Interviewer: The target is large ribosomal subunit protein uL18 from Polynucleobacter asymbioticus.

Target sequence: MNKDESRQRRARQTRIRIAEAQANRLTVIRSNTHISAQVYSPCGTKVVAAASTMEKDLRQAIKNGGNAQAAAQIGKLVAERAVKAGVVDVAFDRSGHRYHGRIKALAEAAREAGLKF

Starting minibinder sequence: MSEKEVLEYLEEFLEEYREVGGEMTLEDFLELDLDGQLFMLEVITNIAINQGISEEEALEAKKAQKKWLKENQ

A model of the two together, with the target as the first chain:
């Protein structure tokens, strides 16, 4: 890798980090049997939207919050709530999360429901 | 922390959850089994901190709420 390519890659990584720091953030909390998602505001410590498999209507419809289908339902619901609150562009908080199974299903459903990331 | 204070903080945390579109009353929360209660307590405490309740205050309330929930099963 020559110096020009290395400089360009570092500059692009910096621009990405700045954009992510200024974006709303989609985050996930999960356990073996439960999952919840939140959308946080960029510059303040404020939550814009949240959803959980423990909410009454969801608990009655979802017997196991530990599978990809439950995660997809939470991704859709939190996205709908965020869009209703006026938030469409988010950064997915990938710190500490693996990109597979439930996390991937949640993210894909959130995109389908209107979040852009 | 007294039982009254435990429940007052819990209601306050759930109010913040509802402010952001979440659908859970105190009655709904208390109907959960302990595993679901502890999961949701983690969720709503994090939201409360982000909505302006001091981290020290919210974490102290969470500790007392966990103890109360375990004792009142």
């Amino acid at each position: 890798m020559n110096k020009d390519e290395s400089r360009q890659r570092r500059a692009r990584q910096t621009r990405i980090r700045i954009a992510e720091a200024q974006a709303n953030r989609l985050t996930v909390i999960r356990s073996n049997t439960h999952i919840s998602a939140q959308v946080y505001s960029p510059c303040g410590t404020k939550v814009v939207a949240a959803a959980s498999t423990m909410e009454k209507d969801l608990r009655q419809a979802i017997k196991n919050g530990g599978n990809a289908q439950a995660a997809a339902q939470i991704g859709k619901l939190v996205a709908e709530r965020a869009v209703k609150a006026g938030v469409v562009d988010v950064a997915f908080d990938r710190s500490g999360h693996r990109y597979h199974g439930r996390i991937k299903a949640l993210a894909e459903a959130a995109r389908e429901a209107g979040l852009k990331f | 922390m007294s039982e009254k204070e435990v429940l007052e903080y819990l209601e306050e945390f759930l109010e913040e959850y509802r402010e952001v579109g979440g659908e859970m009353t105190l009655e709904d929360f208390l109907e959960l089994d302990l595993d679901g209660q502890l999961f949701m307590l983690e969720v709503i405490t994090n939201i409360a901190i982000n909505q302006g309740i001091s981290e020290e205050e919210a974490l102290e309330a969470k500790k007392a709420q966990k103890k109360w929930l375990k004792e009142n099963q």

Designer: Every structure and every effect on binding described here comes from computation, not from measurement.

Interviewer: What do p.Glu23Ser and p.Gln51Asn do to the starting binder?

Designer: Predicted binding is improved, and this becomes the baseline. Binder Glu23 forms a salt bridge with target Arg81 but lies near the target's negative Glu55 and Asp57. Serine gives up the bridge and may relieve that repulsion. In helix 3, the shorter Asn51 keeps glutamine's packing against target Lys46 and Val47 and its hydrogen bond to the Val47 backbone. Neither substitution can be credited alone.

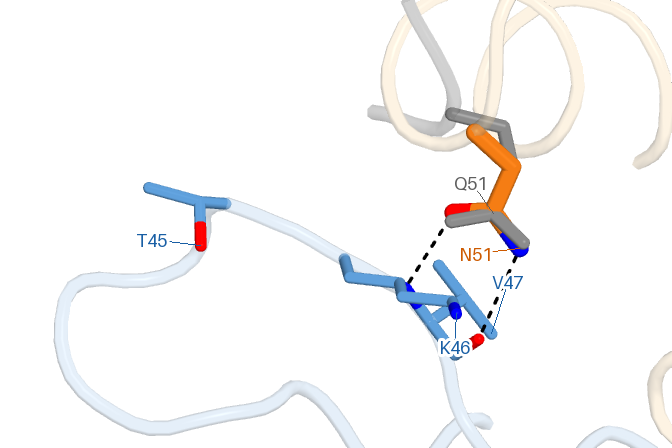
The p.Gln51Asn site, with the old side chain in gray, the new one in orange, and target Thr45, Lys46 and Val47 in blue. The close-ups each come from a single predicted structure, whose polar contacts are dashed; the text counts only contacts that most of the models share.

Interviewer: What about p.Asp28Tyr, p.Asp35Thr and p.Phe39Tyr?

Designer: Predicted affinity decreases, so the baseline stays. Binder Tyr28 adds a hydrogen bond to target Arg59, and Tyr39 adds bonds to target Ser36 and the Ile29 backbone. However, Thr35 loses the bonds that aspartate makes to target Thr33 and His34, which may outweigh those gains.

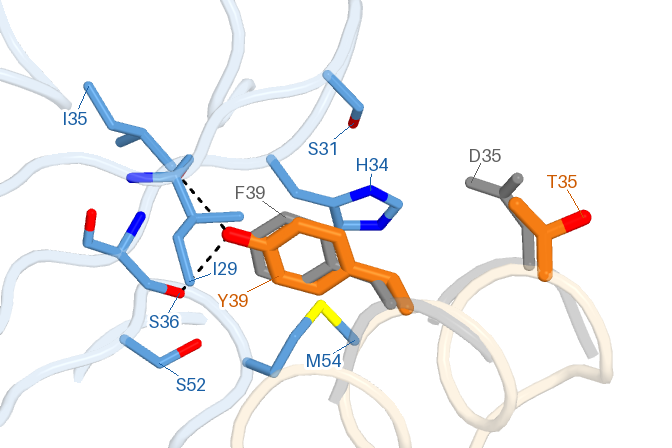
Substitutions p.Phe39Tyr and p.Asp35Thr near target Ile29, His34, Ser36 and Met54.

Interviewer: How does a trial of p.Val20Phe, p.Phe39Leu and p.Asn51Thr fare?

Designer: Predicted binding is greatly reduced, and the variant cannot be placed reliably on the target. In the baseline, binder Val20 rests against target Val47, Val48 and Ala49, while Phe39 covers a patch including target Ile29, His34 and Ser36. Crowding the first site or underfilling the second could be responsible.

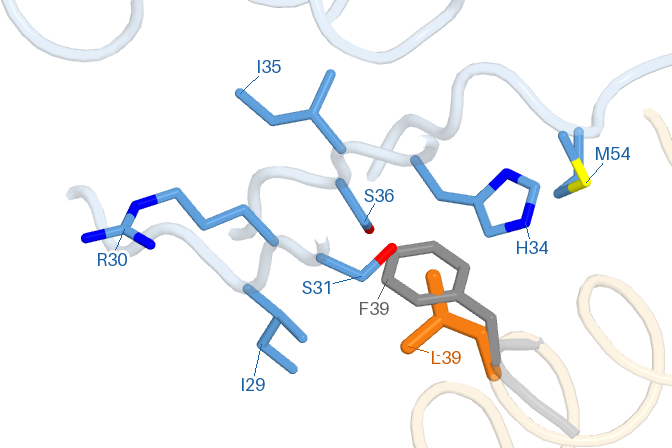
The p.Phe39Leu variant laid onto the baseline pose, near target Ile29, His34 and Ser36.

Interviewer: And p.Val20Tyr, p.Gly22Tyr and p.Asn46Met?

Designer: Predicted affinity decreases sharply, with no trustworthy arrangement of the complex. Binder Gly22 and Asn46 only graze the target in the baseline, but Val20 shares a backbone hydrogen bond with target Ala50. That bond needs the chains close together, and an aromatic ring might hold them apart.

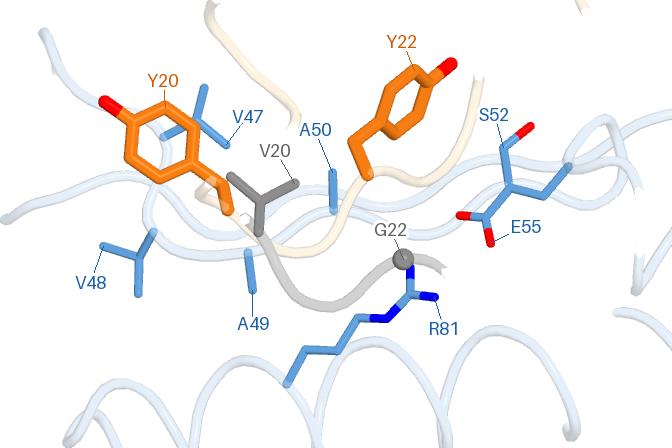
Substitutions p.Val20Tyr and p.Gly22Tyr beside target Val47 through Ala50, Glu55 and Arg81.

Interviewer: What follows from p.Val20Leu, p.Asn50Met and p.Asn51Phe?

Designer: A large decrease in predicted affinity. Binder Leu20 preserves valine's contacts, including the bond to target Ala50. Met50 stays against target Tyr40 but leaves Val47, and Phe51 loses both the contact with target Lys46 and the bond to the Val47 backbone. Phenylalanine has no polar group to replace the amide, which plausibly contributes.

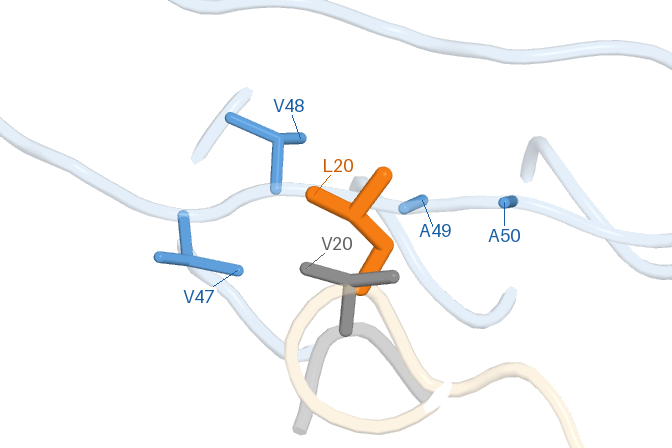
The p.Val20Leu site with target Val47, Val48, Ala49 and Ala50.

Interviewer: What happens with p.Tyr17Glu and p.Asp28Asn?

Designer: Predicted binding is much reduced, and the new contacts are too uncertain to describe. Binder Tyr17, in helix 1, lies against target Ala50 and Glu55 and hydrogen bonds to Glu55 and the Ser52 backbone. Glutamate removes the ring and would put a negative charge beside Glu55, although the accompanying substitution may also matter.

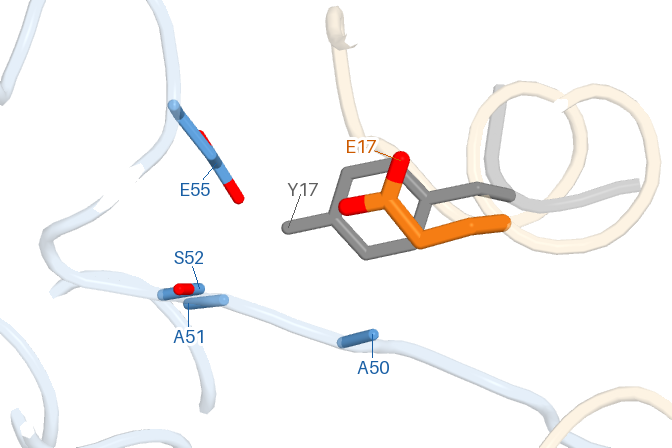
Substitution p.Tyr17Glu alongside target Ala50, Ala51, Ser52 and Glu55.

Interviewer: How about p.Leu38Phe, p.Val43Asn and p.Asn50Arg, all in helix 3?

Designer: Predicted affinity increases, and all three enter the baseline. Where binder Val43 simply touches target Ser36, Asn43 hydrogen bonds to it, and its backbone bonds to target Gln38. Arg50 keeps the packing against target Tyr40 and Val47 and adds a bond to the Gly44 backbone. The binder's Asn46 also gains bonds to target Gln38 and Tyr40, while Phe38 makes no consistent contact. The richer polar network may explain the gain.

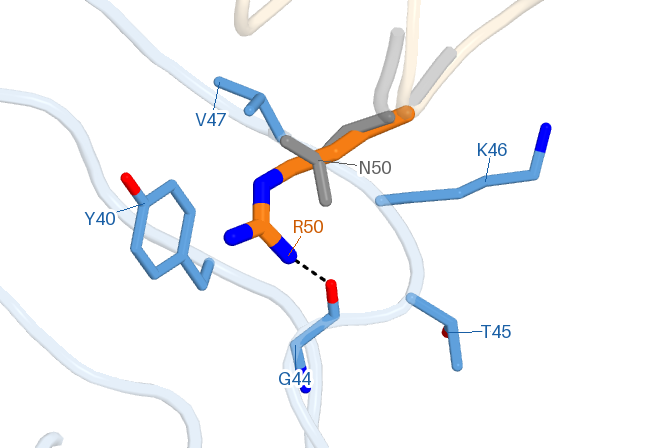
The p.Asn50Arg site with target Tyr40 and Gly44 through Val47.

Interviewer: What do p.Val20Asp, p.Ile47Tyr and p.Arg50Ser do?

Designer: Predicted binding is strongly reduced, and the binder shifts. Its Asp20 only brushes target Val47 and loses the backbone bond to Ala50, suggesting that a charge suits this nonpolar stretch poorly. Tyr47 lacks isoleucine's contact with target Gln38, and Ser50 lacks arginine's with target Val47. Binder Tyr17 also loses its hydrogen bonds.

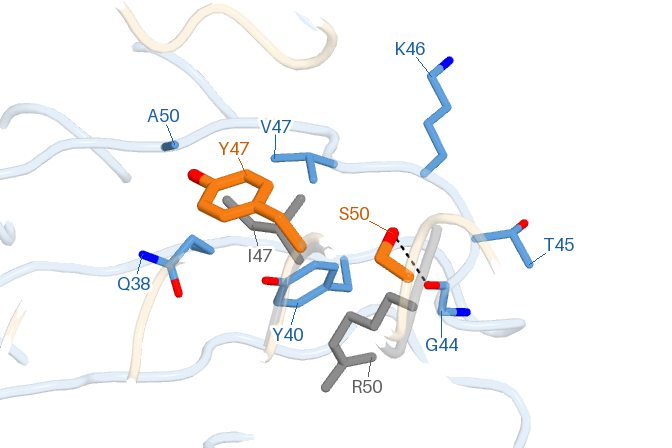
Substitutions p.Arg50Ser and p.Ile47Tyr, with the old binder laid onto the new pose, near target Gln38, Tyr40 and Val47.

Interviewer: And p.Asn43Leu together with p.Asn46Leu?

Designer: Predicted binding is essentially unchanged, so the baseline keeps its asparagines. Their hydrogen bonds give way to packing, with Leu43 against target Gln38 and Leu46 against target Tyr40, while binder Arg50 gains contact with target Thr45 and Lys46. Nonpolar contact apparently can stand in for the polar network here.

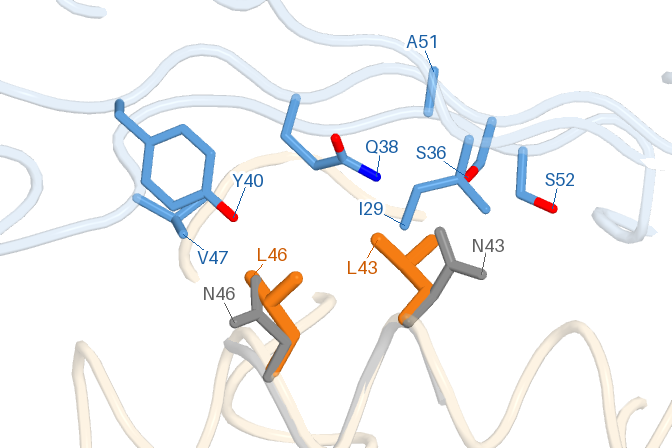
Substitutions p.Asn43Leu and p.Asn46Leu near target Ser36, Gln38 and Tyr40.

Interviewer: What comes of p.Gly22Trp, p.Ser23Trp and p.Phe39His?

Designer: Predicted affinity decreases steeply, and no dependable binding position emerges. Small binder loop residues that skim target Glu55 and Arg81 become very bulky, while Phe39 trades its nonpolar ring for a smaller, polar one. Either loop distortion or poorer packing could account for it.

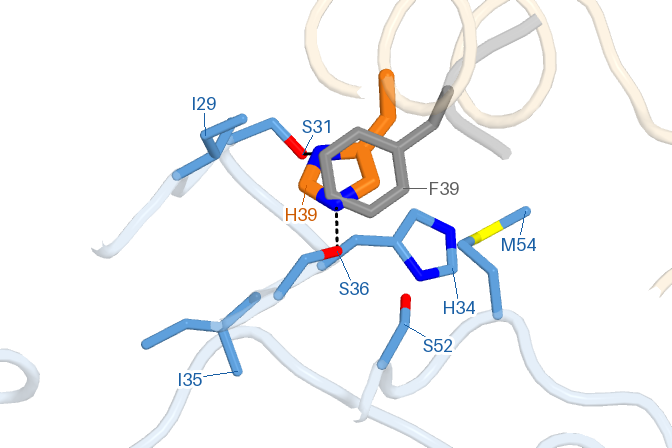
The p.Phe39His site among target Ile29, His34, Ser36 and Met54.

Interviewer: What about p.Met40Ser, p.Arg50Trp and p.Asn51Tyr?

Designer: Predicted binding is greatly reduced, leaving the complex's geometry uncertain. Serine is probably too short to replace binder Met40 against target Ser52 and Met54. The aromatic residues may also fail to reproduce the bonds from Arg50 and Asn51 to the target backbone at Gly44 and Val47.

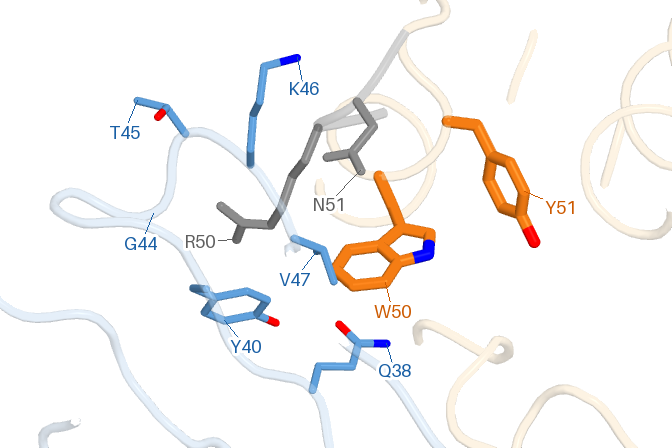
Substitutions p.Arg50Trp and p.Asn51Tyr laid onto the baseline pose, beside target Tyr40 and Gly44 through Val47.

Interviewer: How do p.Ser23Phe, p.Met24Leu and p.Phe39Arg turn out?

Designer: There is a large decrease in predicted affinity, without a credible model of the new contacts. In the baseline, binder Met24 leans on target Met54, and Phe39 lies against target Arg30 and its neighbors. Arginine there would bring like charges together and remove the ring, which is one possible cause.

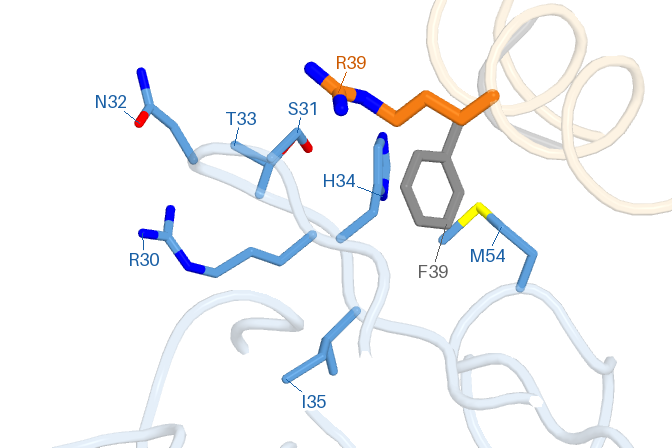
The p.Phe39Arg variant laid onto the baseline pose, near target Arg30, His34 and Met54.

Interviewer: And a trial of p.Gly22Trp, p.Glu31Trp and p.Asn51Ile?

Designer: Predicted binding is severely reduced, and the binder's placement is unreliable. Its Gly22 and Glu31 have little target contact to lose, though tryptophan might not fit at either site. Isoleucine's side chain also cannot make the hydrogen bond that Asn51 offers target Val47.

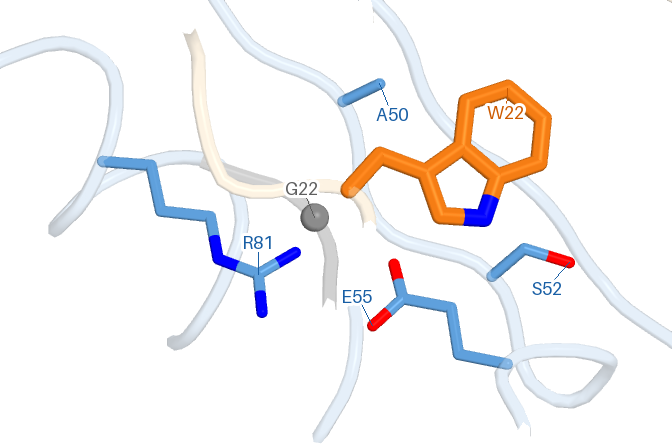
Substitution p.Gly22Trp with target Ala50, Ser52, Glu55 and Arg81.

Interviewer: What is the effect of p.Tyr17Val and p.Asn51Trp?

Designer: Predicted affinity decreases greatly, with no convincing bound structure. Valine has neither the reach nor the hydroxyl that binder Tyr17 uses at target Ser52 and Glu55, and tryptophan replaces the compact amide beside target Val47. Two separate attachment points are probably disturbed together.

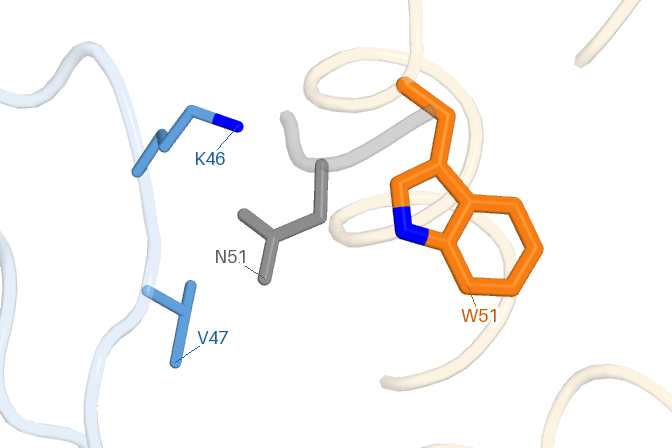
The p.Asn51Trp variant laid onto the baseline pose, next to target Lys46 and Val47.

Interviewer: What about p.Met24Arg with p.Arg50Val?

Designer: Predicted binding is far reduced, and only the baseline contacts can be trusted. Arginine would put a charge where binder Met24 meets the nonpolar target Met54. Valine is probably too short to span target Tyr40 and Val47 as Arg50 does, and its side chain cannot bond to target Gly44.

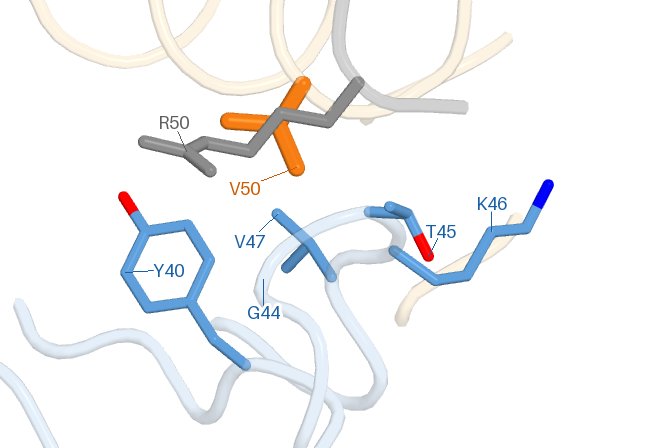
Substitution p.Arg50Val near target Tyr40, Gly44 and Val47.

Interviewer: How do p.Val20Thr, p.Leu32Tyr and p.Asn51Gln compare with the baseline?

Designer: Predicted affinity decreases sharply. Binder Thr20 loses contact with target Val48 but keeps the Ala50 bond, and Gln51 loses packing against target Lys46 and Val47 but keeps its hydrogen bond. Tyr32 even adds a bond to the backbone of target Met54. These modest changes do not readily explain so large a drop.

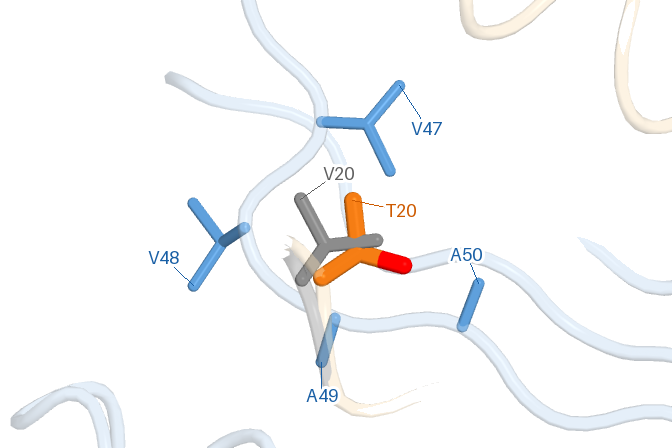
The p.Val20Thr site beside target Val47 through Ala50.

Interviewer: What happens with p.Glu16Leu, p.Thr25Ser and p.Ile53Tyr?

Designer: Predicted binding is improved, and all three are carried forward. None of these binder positions, in helix 1 and two loops, touches the target consistently before or after. Binder Arg50 gains packing against target Lys46, but the contacts do not show why, so the benefit may be indirect.

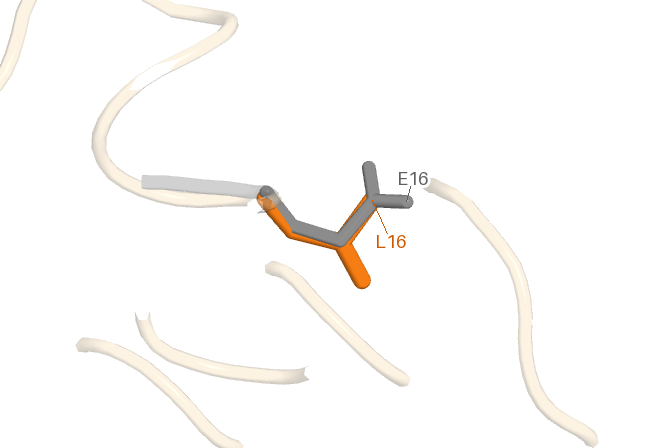
Substitution p.Glu16Leu, with no target residue near enough to be drawn.

Interviewer: And p.Asp35Asn, p.Asn43Ser and p.Asn51Ser?

Designer: Predicted affinity decreases by a wide margin. Binder Ser43 preserves the bonds to target Ser36 and Gln38, but Asn35 loses those to target Thr33 and His34, and Ser51 hardly reaches target Val47. The backbone bond between binder Val20 and target Ala50 also disappears. Those losses seem likelier causes than the change at position 43.

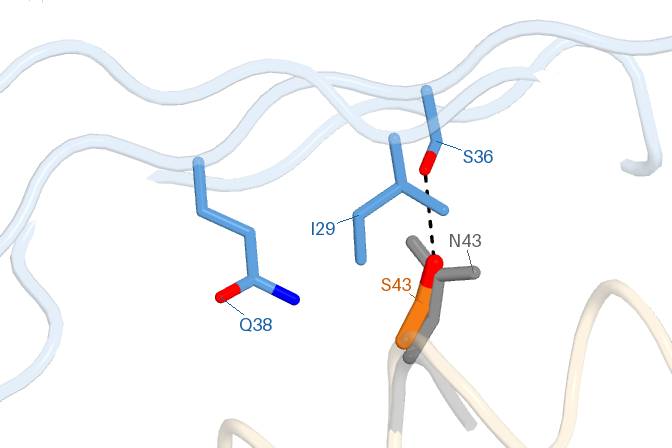
The p.Asn43Ser site with target Ile29, Ser36 and Gln38.

Interviewer: What do p.Ser23Ala, p.Asp28Leu and p.Arg50Lys do?

Designer: Predicted binding is greatly reduced, and the variant has no reliable position on the target. Leucine cannot keep the salt bridge that binder Asp28, in helix 2, now makes with target Lys56. Lysine retains Arg50's charge but lacks its broad, flat hydrogen bonding group. Either loss might matter.

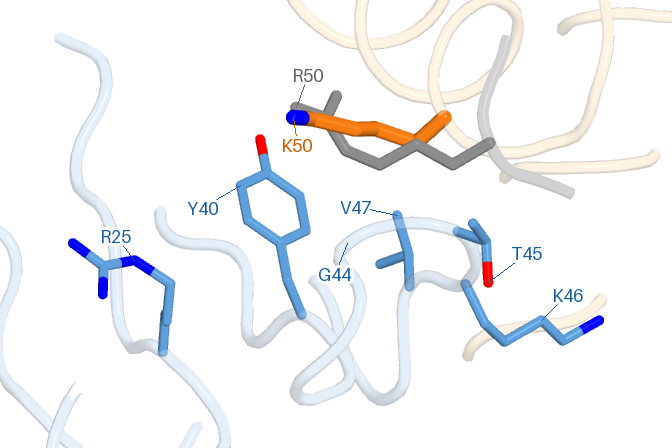
Substitution p.Arg50Lys near target Arg25, Tyr40, Gly44 and Lys46.

Interviewer: Which design comes out best overall?

Designer: The baseline combining p.Glu16Leu, p.Glu23Ser, p.Thr25Ser, p.Leu38Phe, p.Val43Asn, p.Asn50Arg, p.Gln51Asn and p.Ile53Tyr. Its predicted binding is greatly improved over the start, and its interface is modelled with confidence.

Final sequence: MSEKEVLEYLEEFLELYREVGGSMSLEDFLELDLDGQFFMLENITNIAIRNGYSEEEALEAKKAQKKWLKENQ

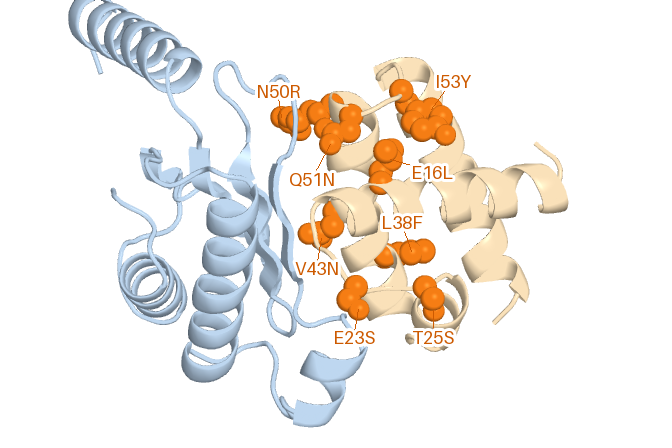
The whole final complex, with the target in pale blue, the binder in pale orange and side chains that differ from the start as orange spheres.

Interviewer: So what does this target want from a binder?

Designer: Substitutions come in groups here, so individual preferences are inferences. In helix 1, the predictions favor Tyr17, with its ring and hydroxyl at target Ala50, Ser52 and Glu55, and a compact, nonpolar Val20 whose backbone pairs with target Ala50. They favor nonpolar Met24, Leu32 and Met40 around target Met54, Phe39 on the patch around target Ile29 and Ile35, and Ile47 against target Gln38 and Val47. Aspartates suit binder position 28, beside target Lys56, and position 35, beside target Thr33 and His34.

Toward the end of helix 3, they favor a long Arg50 and a short amide at 51, both combining packing with hydrogen bonds to the target backbone between Gly44 and Val47. Binder positions 43 and 46 are more forgiving, accepting a pair of asparagines or of leucines. The predictions argue against bulky residues at binder positions 20, 22, 23 and 51, negative charges at 17 and 20, and polar replacements for Phe39.